Swapping side chains on a nanobody against a nucleotidyltransferase family protein

The target is a nucleotidyltransferase family protein from Planctomycetota: MELSQDFREWLACLNATKTDYVVVGGHALAHHGCPRFTGDIDVLVKPSAENAARVLEALRAFGFGSLDITIHDLDRVGRVIQLGFPPQRIDILTSIDGLTWDEASADPSMATMTDVTVPFISRAALIANKRATGRLKDLADVEALEGRSGRPS

The starting nanobody, numbered sequentially along its chain: QVQLQESGGGLVQAGGSLRLSCTASGRIDNIVIMGWFRQAPGKEREFVATVWTDVDLTDYADSVKGRFTISRDNAKNTVYLQMNSLKPEDTAVYYCAAREGGGLSRKRSFGYWGQGTQVTVSS

All structures and effects described here are computed predictions, scored at the interface rather than measured.

The first variant is D54G/G101N, and predicted affinity decreases. In CDR3, N101 gains a hydrogen bond to the backbone of target G63, which the glycine only grazed. In CDR2, however, G54 gives up most of the aspartate's packing on target A61. That loss may outweigh the new bond, though the two swaps can't be separated.

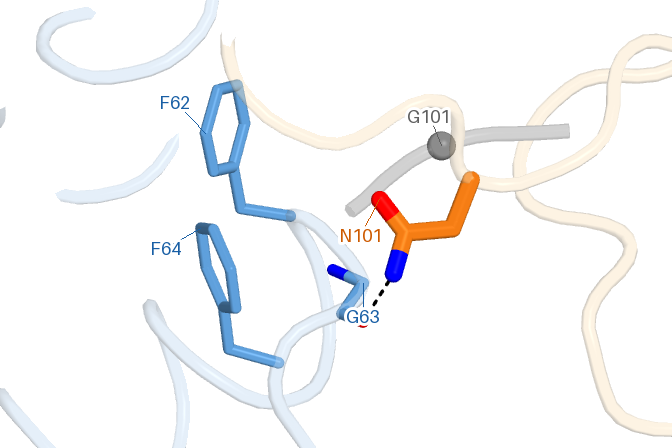
G101N beside target F62, G63 and F64, with the old side chain in gray, the new one in orange and target residues in blue. Dashes in these pictures mark polar contacts in a single prediction; only those that persist from model to model count as bonds in the text.

With R99Y/G102V, predicted affinity decreases sharply, and no reliable pose emerges. In CDR3, R99 had formed a salt bridge with target E9, and G102 a backbone hydrogen bond with target F62. Tyrosine cannot replace that positive charge, and a branched valine may constrain the loop.

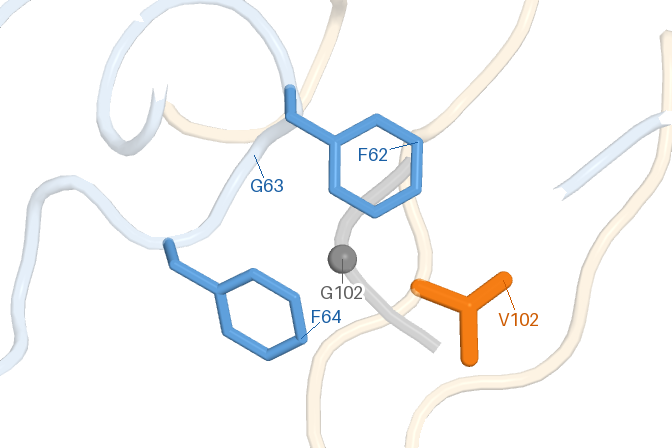
G102V overlaid on the earlier pose, with target F62, G63 and F64.

L57T/S105T is far inferior by the score, and its placement is uncertain. Binder L57 had rested on the target's helical A12 and A16, a nonpolar patch that a shorter, more polar threonine might cover poorly. Binder S105 only brushed the target, but its swap could also contribute.

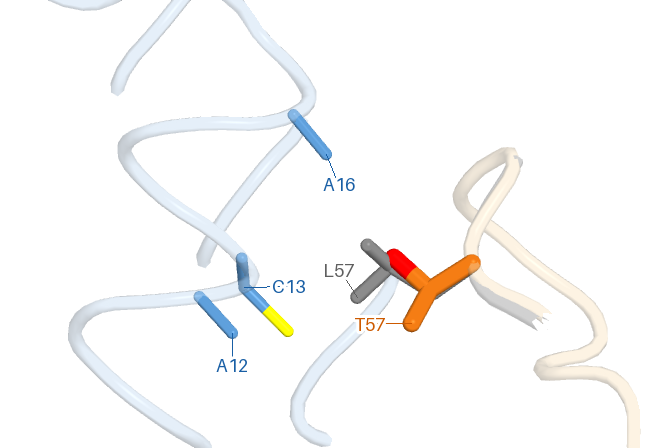
L57T overlaid on the earlier pose, with target A12, C13 and A16.

W52R/R99Y also brings a large decrease in predicted affinity, with no dependable pose. Binder W52 had covered target E9, C13, A61 and F62, a mostly nonpolar surface that probably suits a ring better than a charged arginine. The charge that paired with E9 from position 99 is gone again too.

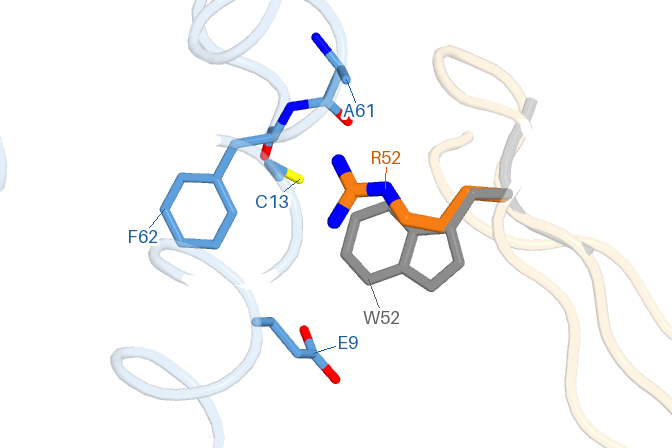
W52R overlaid on the earlier pose, with target E9, C13, A61 and F62.

For W52F/G102N, predicted affinity increases, making this the working design. The smaller F52 keeps target E9 and C13 but lets go of A61 and F62. N102 hydrogen-bonds to the target's F62 backbone and packs against F62 and F64. Binder L57 also reaches target C13, while the backbones of binder G103 and L104 gain hydrogen bonds to target D6 and F85, respectively. Together, the swaps seem to let CDR3 settle more snugly.

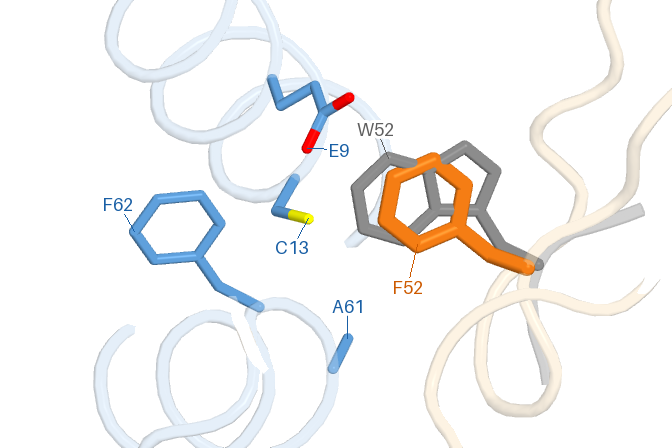
W52F with target E9, C13, A61 and F62.

R99L/S105G scores as far inferior to this working design. Leucine cannot make the salt bridge to target E9, and G105 loses the serine's faint touch on target F64. The nanobody shifts, breaking both newly gained backbone hydrogen bonds. The missing charge is a likely cause, though glycine could also loosen the loop.

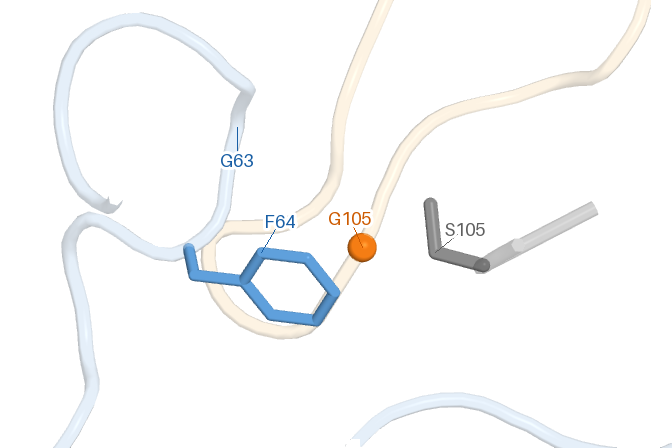
S105G with target G63 and F64.

Predicted affinity decreases steeply with V55S/L104M, which yields no trustworthy pose. Binder V55 had packed on target A16 and A61, and binder L104 had nestled among target D6, F62, F64, Q88 and I90. Serine offers less nonpolar surface, and methionine, though hydrophobic, is more flexible and differently shaped. Either could spoil the fit.

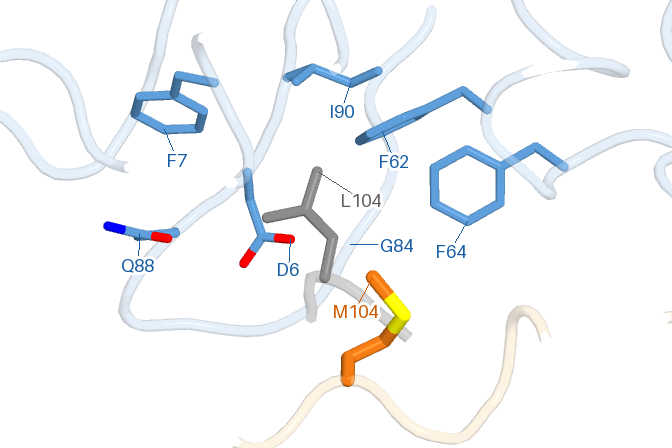
L104M overlaid on the earlier pose, with target D6, F7, F62, F64, G84, Q88 and I90.

L104Q/R108Y is likewise much inferior by the score, with the binding mode unresolved. Glutamine puts a polar amide in place of the leucine that sat against target F62, F64 and I90. Tyrosine removes binder R108's salt bridges to target D6 and E9, so hydrophobic packing and charge pairing are disturbed at once.

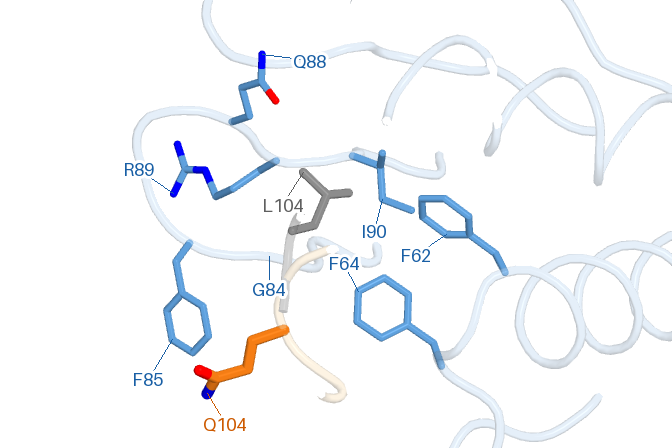
L104Q overlaid on the earlier pose, with target F62, F64, G84, F85, Q88, R89 and I90.

Next comes R99T/G103L, for which predicted affinity decreases. T99 makes no lasting contact, and L103 trades the glycine's hydrogen bond to target D6 for packing on target F62. Binder L104 and S105 pick up packing, but binder N102 and L104 lose their hydrogen bonds to the target backbone, and binder L57 leaves target A16. The extra packing apparently cannot repay those losses.

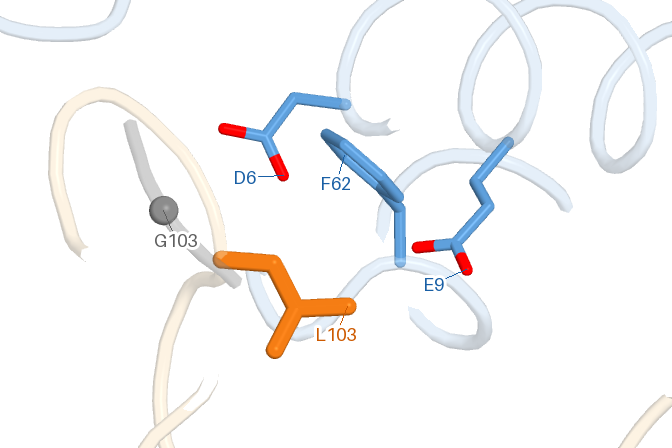
G103L with target D6, E9 and F62.

G103E on its own is inferior by the score. The backbone hydrogen bond to target D6 disappears, and the glutamate finds no steady partner. Glycine may allow a backbone shape that other residues resist, and a negative charge is probably unwelcome near D6.

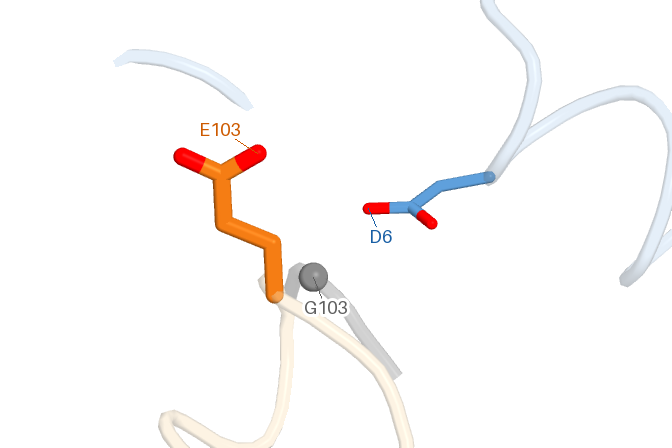
G103E with target D6.

The single swap D54V increases predicted affinity and is carried forward. In the working design, D54 had formed a salt bridge with target R60 and packed on target A61. Valine gives up the bridge and packs on both. Packing seems to matter more here than charge pairing, perhaps because an exposed salt bridge gains little over contact with water.

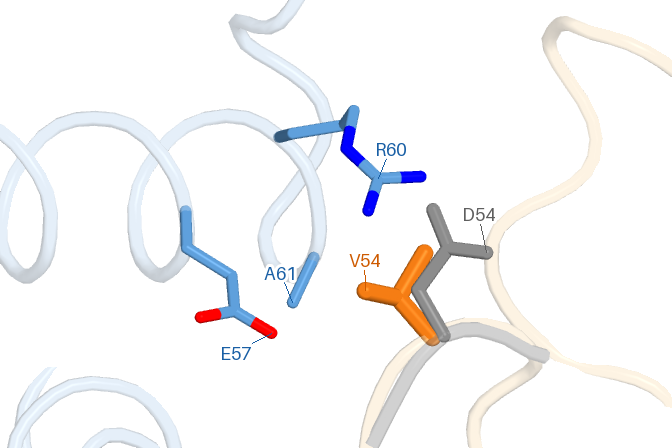
D54V with target E57, R60 and A61.

V54R/S109E is superior by the score and becomes the working design. R54 still packs on target R60 and A61, although it brings a positive charge close to R60. Binder position 109 has no steady contact before or after. The contacts don't explain this gain, and neither swap can be credited alone.

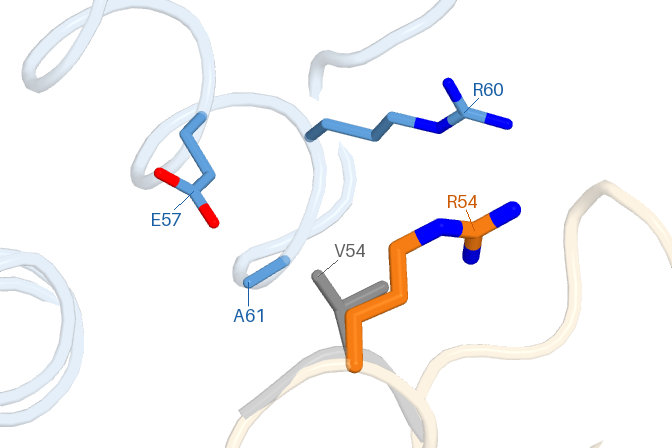
V54R with target E57, R60 and A61.

F52Y/G103F produces a large decrease in predicted affinity. Y52 hydrogen-bonds to target E9 but loses the phenylalanine's packing on E9 and C13. F103 gives up the bond to target D6 and merely skims target F64. Binder R108 gains packing on target Q5, but binder N102 loses its hold on target F62, and binder L104 leaves target F7. As with leucine and glutamate, a side chain at 103 may be disturbing the loop.

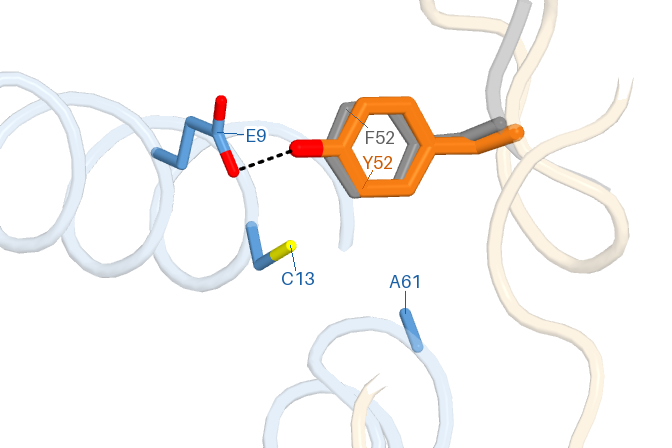
F52Y with target E9, C13 and A61.

R54K/L57F leaves predicted affinity essentially unchanged, so the working design stays. K54 keeps the packing on target R60 and A61 without the close approach of like charges. F57 holds target A12 but exchanges C13 and A16 for R8 and V116. Binder V32 reaches target A61, and binder D59 and K65 form salt bridges with target R8 and D115, respectively. These added contacts bring no net benefit.

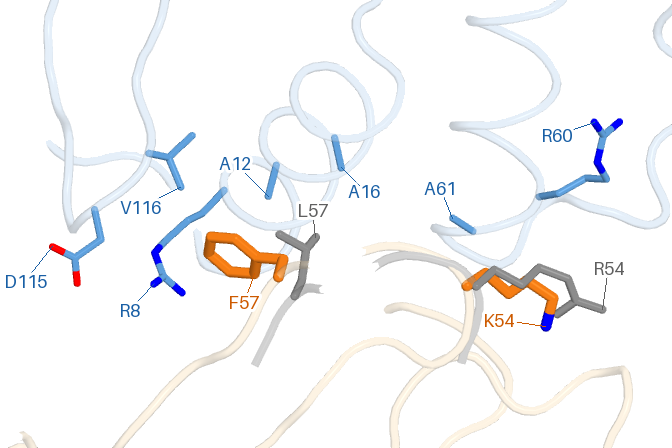
R54K/L57F with target R8, A12, A16, R60, A61, D115 and V116.

With N102K/R106I, predicted affinity decreases greatly and the pose can no longer be assigned with confidence. Binder N102 had both hydrogen-bonded and packed at target F62, while binder R106 lay against target F85. A long, charged lysine may not reproduce the amide's fit, and isoleucine may lack the arginine's reach.

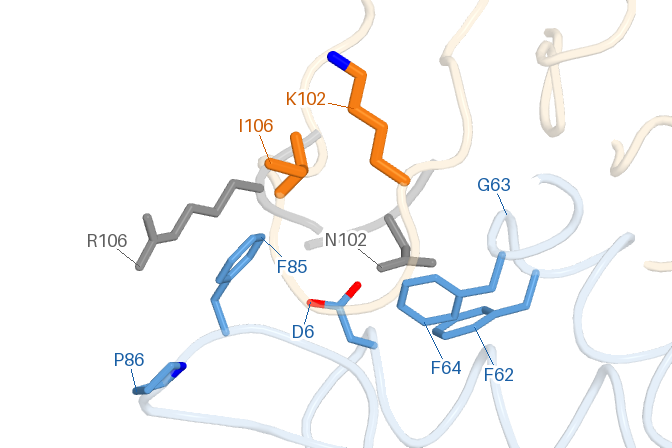
N102K/R106I overlaid on the earlier pose, with target D6, F62, G63, F64, F85 and P86.

I33V/D59Y comes out superior by the score and is kept. In CDR1, V33 loses the isoleucine's marginal contact with target E9. In CDR2, Y59 packs on E9, where the aspartate had no steady contact. Binder L104 adds target R89, while binder L57 slips off target C13 and A16. Replacing an acid with a ring near E9 plausibly helps, but that swap isn't tested alone.

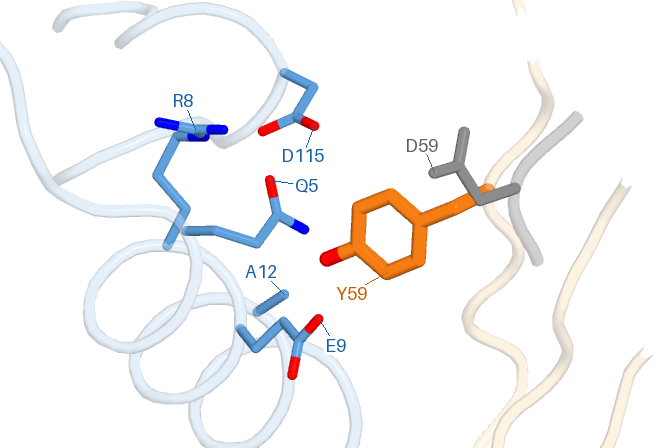
D59Y with target Q5, R8, E9, A12 and D115.

The best design overall carries I33V/W52F/D54R/D59Y/G102N/S109E. It is far superior to the start by the score, and its interface is predicted with confidence: QVQLQESGGGLVQAGGSLRLSCTASGRIDNIVVMGWFRQAPGKEREFVATVFTRVDLTYYADSVKGRFTISRDNAKNTVYLQMNSLKPEDTAVYYCAAREGNGLSRKREFGYWGQGTQVTVSS

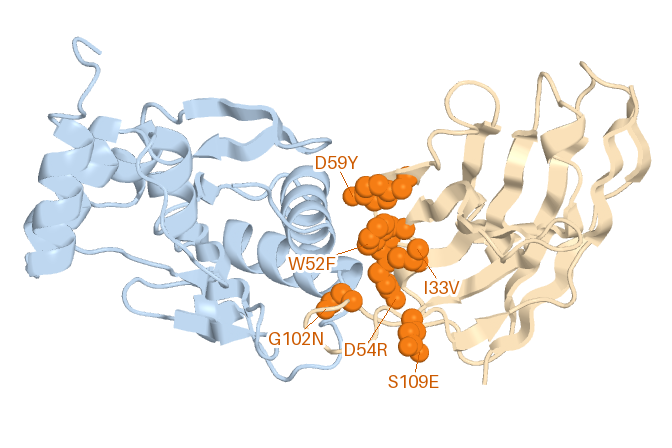
The final complex, with the target in pale blue, the nanobody in pale orange and side chains that differ from the start as orange spheres.

Against this target, the predictions favor a CDR3 that combines positive charge with close packing. Arginines at 99 and 108 pair with target E9, and R108 also with D6. Leucine at 104 sits against target F7, F62, F64 and I90 while its backbone bonds to F85. Asparagine at 102 and glycine at 103 supply hydrogen bonds to target F62 and D6, and binder S105 and R106 rest on target F64 and F85.

In CDR2, the predictions favor covering the target's helices: phenylalanine at 52 and tyrosine at 59 around E9, and hydrophobic residues at 55 and 57 over the alanines. Position 54 accepts valine, arginine or lysine, all of which pack on target R60 and A61.

The changes to avoid are removing the arginines that face the acidic patch, adding a side chain at 103, replacing L104, and making 52, 55 or 57 more polar. Most of that evidence comes from paired swaps, so the firmest predicted lessons are the isolated ones: glycine over glutamate at 103, and valine over aspartate at 54.